The target is an aminotransferase class I/class II large domain-containing protein from leotiomyceta.

Target sequence: MDGADGHPMLSPTSTLALRIKAQKTLQQSARTPATFYRNLEEALEVRRASSIFYAVVQNDWKTGDVVDFCSNDHGIQTLSTGSGGSRLMDGNYPYIEQVEREIAAFHGAEAGLILSSGFDANLAVWSAIPRPGDVILYDSLVHASTHEGMERSLAMQKIEFQHNNVNSFRSALVLILESQPQIKQGRRSVLVAVESVYSVDDDVCPLQDLVDVAEEMFHDRGNIQFVIDEAHSTGIIGPKGGGLVCQLGLEKDIAVRVHTYGKAMGSSGAIILGNNTLRSVLANLSRTTIFTTAPSFPSVTAIRARYSLLNTSHGEKVSSLKPSHTHSAEIERRHRRKNVSNTWHGTSSKK

Starting binder sequence: MKVYIYKLGEYLVDVSKSKKKIKKIAKEEEKNLKKLEKLSKERKNFTFDSKRWPSKIFVIEDLEAEFEDNPELLKELIKELKK

Co-folded model of the target and the binder:
Amino acid sequence: MDGADGHPMLSPTSTLALRIKAQKTLQQSARTPATFYRNLEEALEVRRASSIFYAVVQNDWKTGDVVDFCSNDHGIQTLSTGSGGSRLMDGNYPYIEQVEREIAAFHGAEAGLILSSGFDANLAVWSAIPRPGDVILYDSLVHASTHEGMERSLAMQKIEFQHNNVNSFRSALVLILESQPQIKQGRRSVLVAVESVYSVDDDVCPLQDLVDVAEEMFHDRGNIQFVIDEAHSTGIIGPKGGGLVCQLGLEKDIAVRVHTYGKAMGSSGAIILGNNTLRSVLANLSRTTIFTTAPSFPSVTAIRARYSLLNTSHGEKVSSLKPSHTHSAEIERRHRRKNVSNTWHGTSSKK
Amino acid sequence: MKVYIYKLGEYLVDVSKSKKKIKKIAKEEEKNLKKLEKLSKERKNFTFDSKRWPSKIFVIEDLEAEFEDNPELLKELIKELKK
């Protein structure tokens, strides 16, 4: 049973029909998203056409497939109380979504999805996010949960680079470009797996250097994305303890971040940060796993309180009066690299 | 009309009315798969499982008959294939 996203394999006829439908929907968009996000949106559209879609819209919880996920924590009867992910505590889902938006804003991300643990978060990300034909490039010391997720992924190949070794990373990207026509042509993506701080060695990822190499080698295609696990930096590194990505100002360069609360934050749970497309993919393509590990209301409240403490104890509250969403040099670099190429063949020939 | 589909596992690589175009693409990809198998054997840091990525060409003998129950989708398919 090896269908994309755990669904039964589609016939060639059905695959063709769904692809044409998805392409037409994407062509009607006002924007040409990066290959990574376009392929994720295609996967969502295929799922919609297959008549099942796990929307994050409140109404679907009360009328359809979302309700079924509330039922099965420890054999707990959905019609009773006391389980994580339960719709019987109906007022709790809007609350959890509000906390997710608050945490996303704290970290400079568009959206977030709270889970019971960092392990579950890594598993959900890596099992759902790679699309067929994508390539995973991972640091040799990534956590066991990342390995388990990658084993379940639809990625075509996985390539390891030597721990925190920028030259090894560059060499692996050269190999990928030489051996993967779909990557070279910009049709599929390289997904990079790293951690901000590695528990085995207590050393810090050279994240800026890795991003710079990726931009150098992929700037005209835009089909490389970073997924970073910040479990060991959450609450410790960066402004207000926001993590390595925030410290480096790389929020717009990193597609997926995982923050974990069971370490320095002294709580439980985790959050996956990204854009709205990413959140929708996780909610729809890892639905069973995500809802069986949904956080309890008390744990979400504890997480929220911890973020209040981070805001207060660092004495910093980012003023909404600042032009807070622009890192002008960062946006200008991306803007220059992407805008020149997008109108003509979907790839950039600008350096 | 007759239409050829090339898939690599679950990845739909290309679709065309031209058998020649699809066979050319399949040949190029099959050569690349052999290269990936060789790299996987030579390099410990490189993982590729060819059993998950079968190279297959499928034929729809009569596109119109296959989609007769969905004429709007058929119209879109024909338009796309003429590009």

All structures and binding effects described here were computed, not measured.

## Round 1: E10→M

Binder E10, in a loop, lay against target G3 and M9. The E10→M substitution was predicted to be roughly neutral for affinity, so the starting design stayed. Methionine only grazed target H7, P8, P132 and L154, apparently finding no pocket to fill.

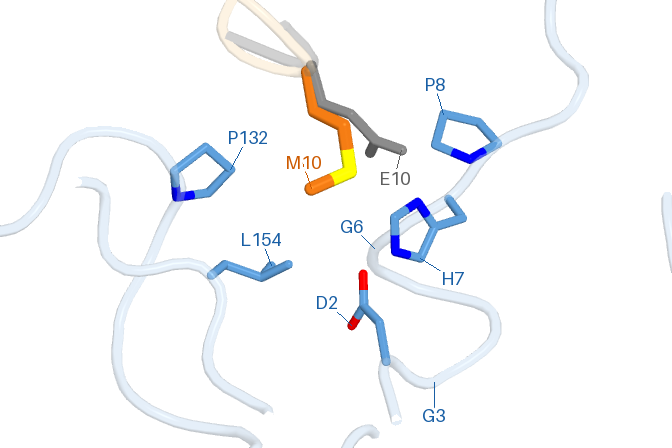
E10→M near target G3, H7, P8, P132 and L154, with the old side chain gray, the new one orange and target residues blue. In every panel, a dashed line is a polar contact in that particular model; the description keeps to bonds found in a majority of the models.

## Round 2: F58→R

Binder F58, on strand 3, rested on target P12. For F58→R, the predicted verdict was strongly favorable, making this the best design so far. Arginine lay against target L16 and formed no salt bridge. Binder I5 also left target P12, binder L12 reached target I20, and the backbone hydrogen bond to target R19 passed from binder L12 to E10. The benefit may have come from this reseating along the target helix.

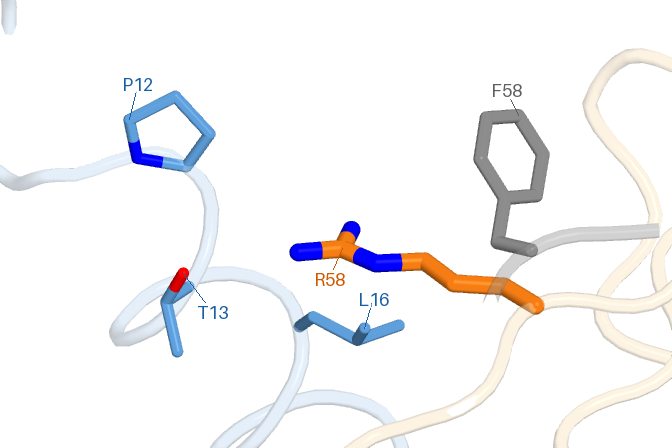
F58→R beside target P12, T13 and L16.

## Round 3: N32→S

Binder N32, on helix 1, touched target P181. For N32→S, predicted binding was higher, and the substitution was kept. Serine held that contact and hydrogen-bonded to the backbone of target S179, as asparagine had in the starting design. Binder E29 and K35 gained contacts with target P181 and S179, respectively, suggesting that a smaller polar residue let the helices sit more snugly.

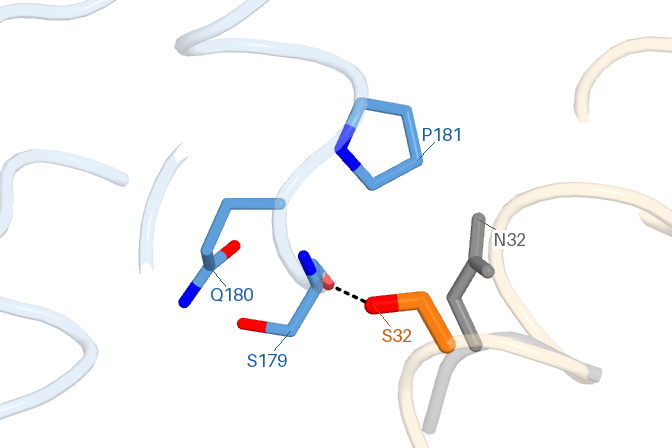
N32→S beside target S179, Q180 and P181.

## Round 4: R58→Y

In the best design so far, binder R58 only brushed target L16. The R58→Y substitution reduced predicted affinity and was dropped. Tyrosine and binder I5 both settled on target P12, while the backbone bond from binder E10 to target R19 disappeared. This partly reversed round 2, so an aromatic ring here may favor a poorer seating.

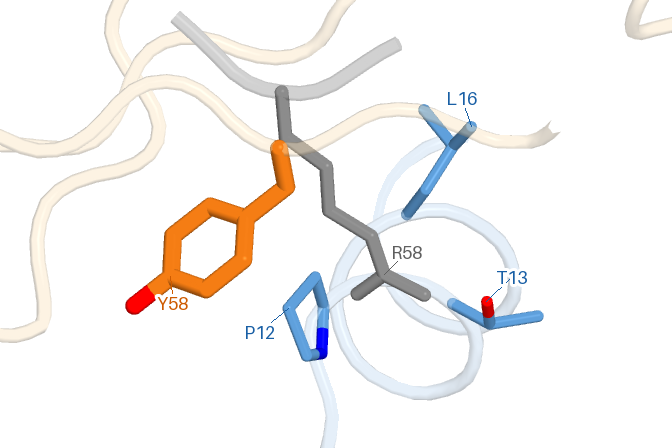
R58→Y beside target P12, T13 and L16.

## Round 5: L81→K

Binder L81, on helix 3, made glancing contact with target K24. The computed verdict on L81→K was strongly unfavorable, and leucine stayed. Lysine found no lasting partner, and the binder shifted, losing its E10 backbone bond to target R19 although its E29 gained a salt bridge to target R188. Leucine may support the binder's own fold, or a positive charge may be unwelcome near target K24.

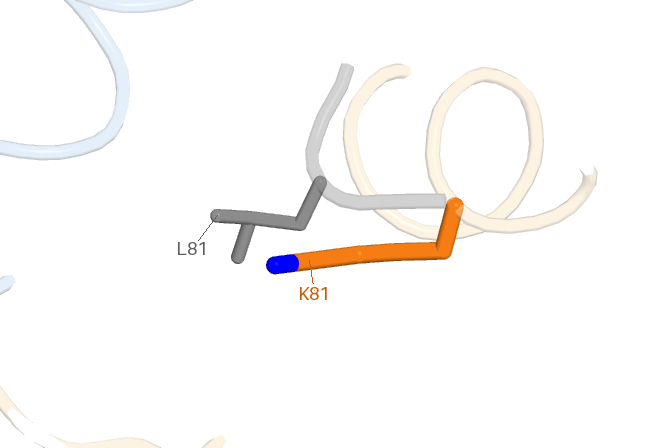
L81→K, with the old binder laid onto the new pose and no target residue near enough to draw.

## Round 6: E28→P

Binder E28, on helix 1, leaned on target P181. For E28→P, modelled binding was much lower, and the change was discarded. Proline scarcely reached that residue, and the binder lost its L12 backbone bond to target Q23 and its D14 salt bridge to target K24. Proline lacks the amide hydrogen a helix needs, so a distorted helix 1 could explain these distant losses.

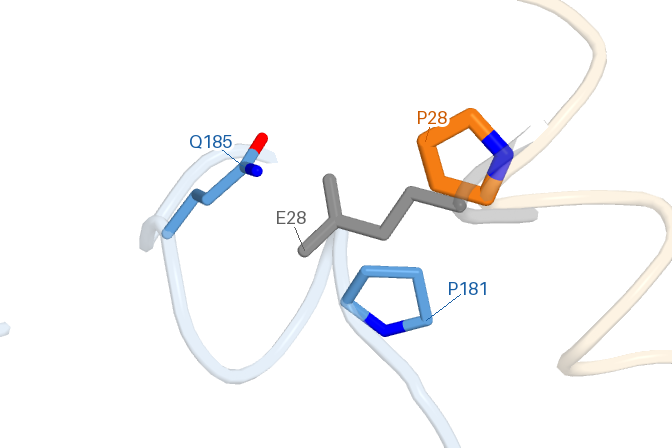
E28→P beside target P181 and Q185.

## Round 7: L12→Y

Binder L12, on strand 2, nestled against target R19, I20 and Q23, with a backbone hydrogen bond to the last. The L12→Y substitution sharply reduced predicted affinity and was not kept. The variant could not be placed reliably on the target. Tyrosine may be too bulky for this close approach, though there were no dependable contacts to confirm it.

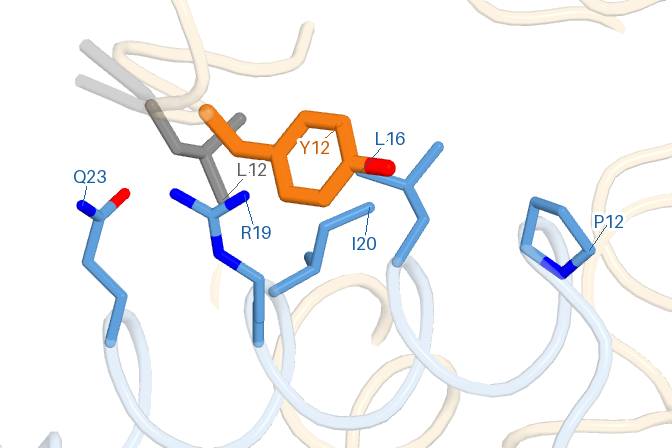
L12→Y laid onto the earlier design's pose, near target L16, R19, I20 and Q23.

## Round 8: E29→I

Binder E29, on helix 1, touched target P181 and Q182 and hydrogen-bonded to the latter. For E29→I, the predicted verdict was strongly unfavorable, so glutamate remained. No trustworthy arrangement of the complex emerged. Isoleucine's side chain cannot hydrogen-bond, and its β-branching suits helices less well; either could have contributed.

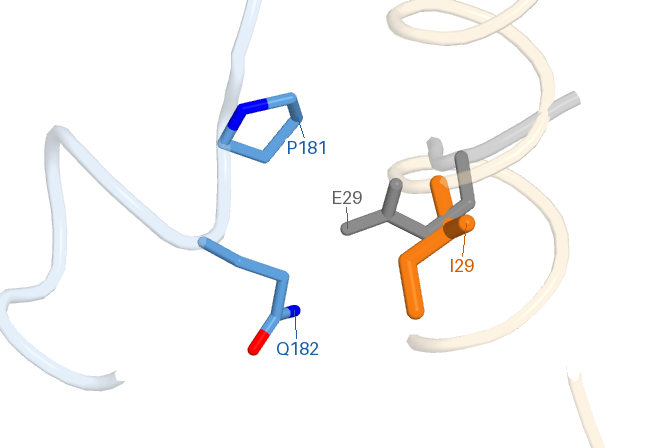
E29→I laid onto the earlier design's pose, near target P181 and Q182.

## Round 9: T47→L

Binder loop residue T47 lay against K158 on a target strand, the two joined by a backbone hydrogen bond. For T47→L, computed binding was much lower, and threonine stayed. The variant's position on the target was uncertain. Threonine favors an extended backbone, so it may hold this loop in shape for pairing better than leucine does.

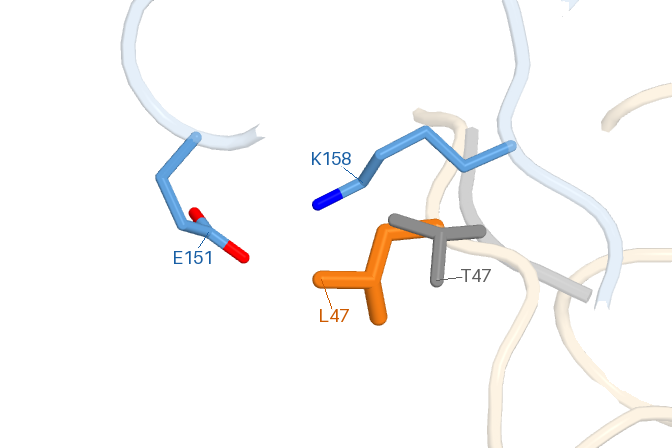
T47→L laid onto the earlier design's pose, near target E151 and K158.

## Round 10: R58→Y/E76→N

Binder R58 skimmed target L16, and binder E76, on helix 3, contacted target K21. Together, R58→Y/E76→N greatly reduced predicted affinity, and neither was kept. Neither new residue held a consistent contact, and binder V15 lost its backbone bond to target K24. Tyrosine alone had cost less in round 4, suggesting an added penalty from removing an acid near a target lysine, or from asparagine's weak helix preference.

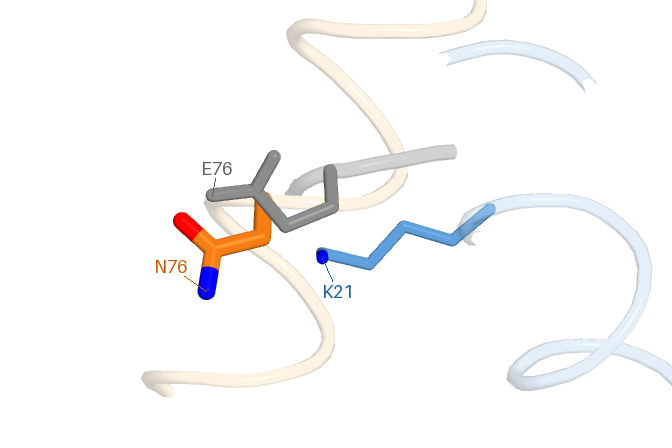
E76→N beside target K21.

## Round 11: F46→Y

Binder loop residue F46 covered target Q157, I159 and L175. The modelled verdict on F46→Y was about neutral, leaving the best design so far unchanged. Tyrosine kept target I159 and L175 but not Q157. Its ring presumably served the same hydrophobic patch, with no clear return from the hydroxyl.

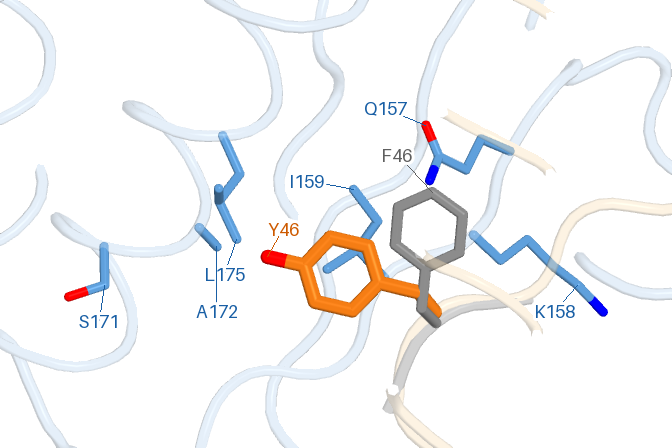
F46→Y near target Q157, I159 and L175.

## Round 12: F67→L/L77→F

Binder F67, on helix 2, sat on target T13 and A17, while binder L77, on helix 3, met target A17 and I20. For F67→L/L77→F, predicted binding was lower, and the pair was set aside. Both positions kept their partners, and L67 added target S14, but binder V15 lost its backbone bond to target K24. Redistributing hydrophobic bulk may have disturbed the fit, though neither substitution was tested alone.

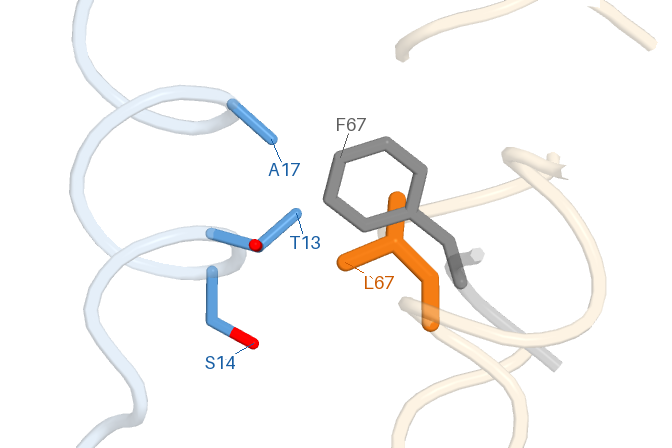
F67→L beside target T13, S14 and A17.

## Round 13: K7→F/E29→Q

Binder K7, on strand 1, held its positive charge near target R19, while binder E29 touched target P181 and hydrogen-bonded to Q182. The K7→F/E29→Q pair enhanced predicted affinity and gave the new best design so far. Phenylalanine only brushed target L16 and R19, and glutamine preserved the hydrogen bond. Binder E28 gained a hydrogen bond to target Q185, and binder L8 reached target M156. Relief of charge repulsion is a plausible reason, but the two effects cannot be separated.

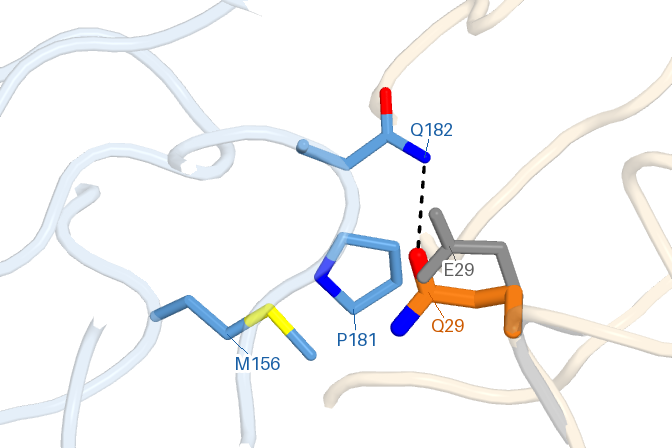
E29→Q near target M156, P181 and Q182.

## Round 14: V15→Y

Binder V15, on strand 2, touched target I20 and bonded through its backbone to target K24. For V15→Y, the computed verdict was essentially neutral, and valine stayed. Tyrosine spanned target L16 and I20, but the binder lost its backbone bonds to target R19 and Q23 and a salt bridge to target K24. Extra hydrophobic contact seems to have offset the polar losses.

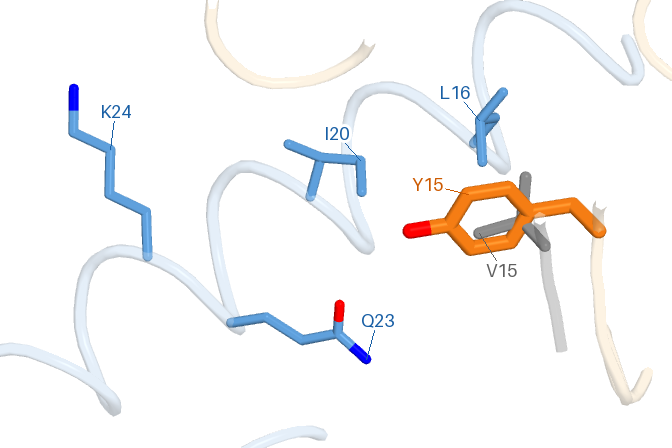
V15→Y beside target L16, I20, Q23 and K24.

## Round 15: I5→K/D69→E

Binder I5, on strand 1, rested against target L16, and binder loop residue D69 grazed target S14. For I5→K/D69→E, modelled binding was lower, so both were dropped. Lysine still reached target L16, glutamate had no stable partner, and binder L73 and E76 lost contacts with target L18 and K21, respectively. A charge against leucine could be costly, but either substitution may have been responsible.

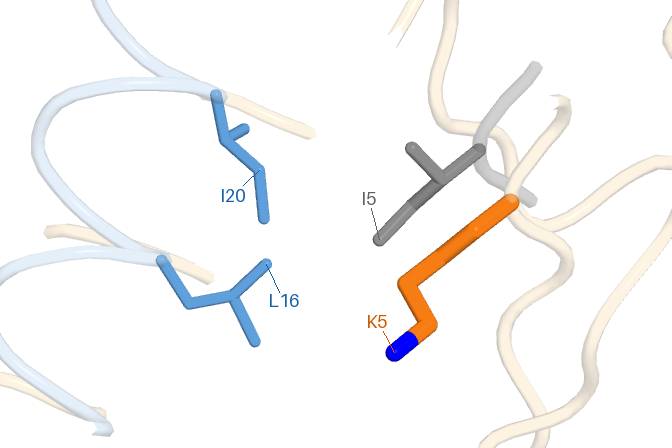
I5→K beside target L16 and I20.

## Round 16: F46→L

Binder F46 still lay across target Q157, I159 and L175. The F46→L substitution left predicted affinity about the same and was not adopted. Leucine retained only target Q157, while elsewhere binder L12 regained target I20 and Q23. Those gains may have compensated, or the ring may simply contribute little.

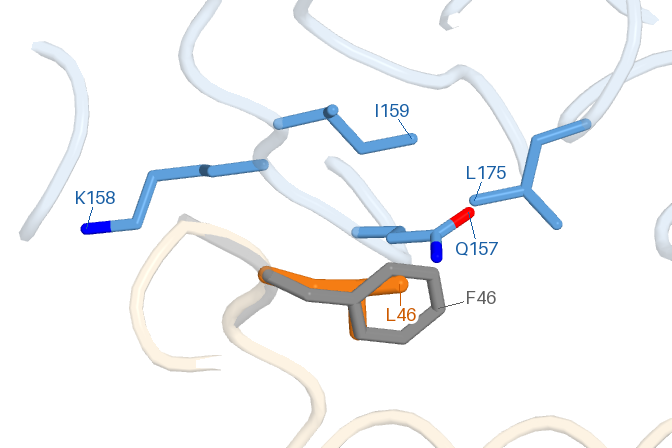
F46→L near target Q157, K158, I159 and L175.

## Round 17: R52→K/W53→Y

In a binder loop, R52 hydrogen-bonded to the backbone of target S153, and W53 spread over target P132, G133, A155 and M156. The predicted verdict on R52→K/W53→Y was strongly unfavorable, and the pair was rejected. Lysine lost the bond and only skimmed target E151. Tyrosine bonded to the backbone of target A155 and M156 and still leaned on M156, but left P132 and G133. The new bonds apparently could not replace what the guanidinium and broad indole supplied together.

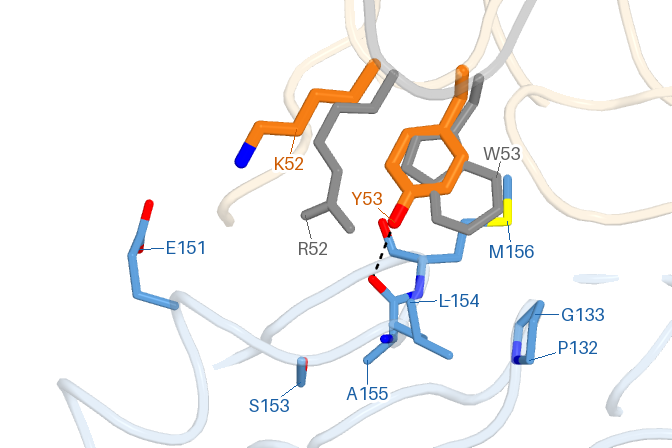
R52→K/W53→Y near target P132, G133, E151, S153, A155 and M156.

## What the predictions favor

The best design overall came from round 13 and carried K7→F/E29→Q/N32→S/F58→R. It was predicted to bind far better than the start, with a confidently modelled interface.

Final binder sequence: MKVYIYFLGEYLVDVSKSKKKIKKIAKEQEKSLKKLEKLSKERKNFTFDSKRWPSKIRVIEDLEAEFEDNPELLKELIKELKK

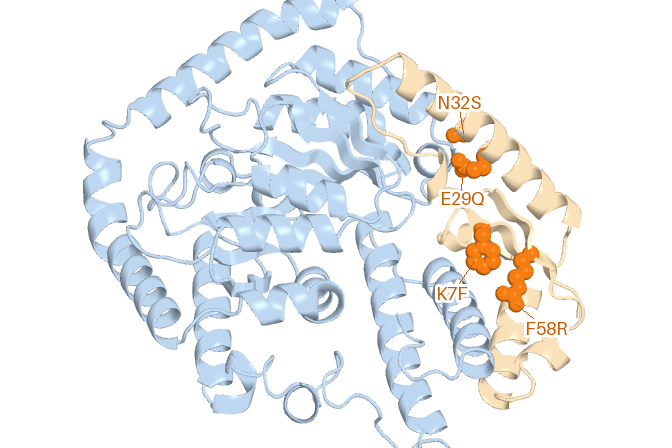
The final complex, with the target pale blue, the binder pale orange and side chains that differ from the start as orange spheres.

Along the target helix from T13 to K24, the predictions favor hydrophobic binder residues at 5, 12, 15, 67, 73 and 77, with backbone hydrogen bonds from 10, 12 and 15. The target's nearby lysines suit acids at binder 14 and 76, and its R19 may prefer an uncharged neighbor at binder 7. At binder 58, arginine is favored over either aromatic tried.

Around target S179 to Q182, the models favor a small polar residue at binder 32 and a hydrogen-bonding glutamine or glutamate at 29. Binder Y11, never varied, bridges target P132, Q182 and R188. Target S153 to E160 is best served by keeping binder R52 and W53 together and preserving the backbone pairing through binder N45 and T47, whereas binder 46 accepts phenylalanine, tyrosine or leucine.

In the binder, the predictions argue most strongly against proline within helix 1, tyrosine at 12, isoleucine at 29, leucine at 47 and lysine at 81, a position that mattered despite hardly touching the target.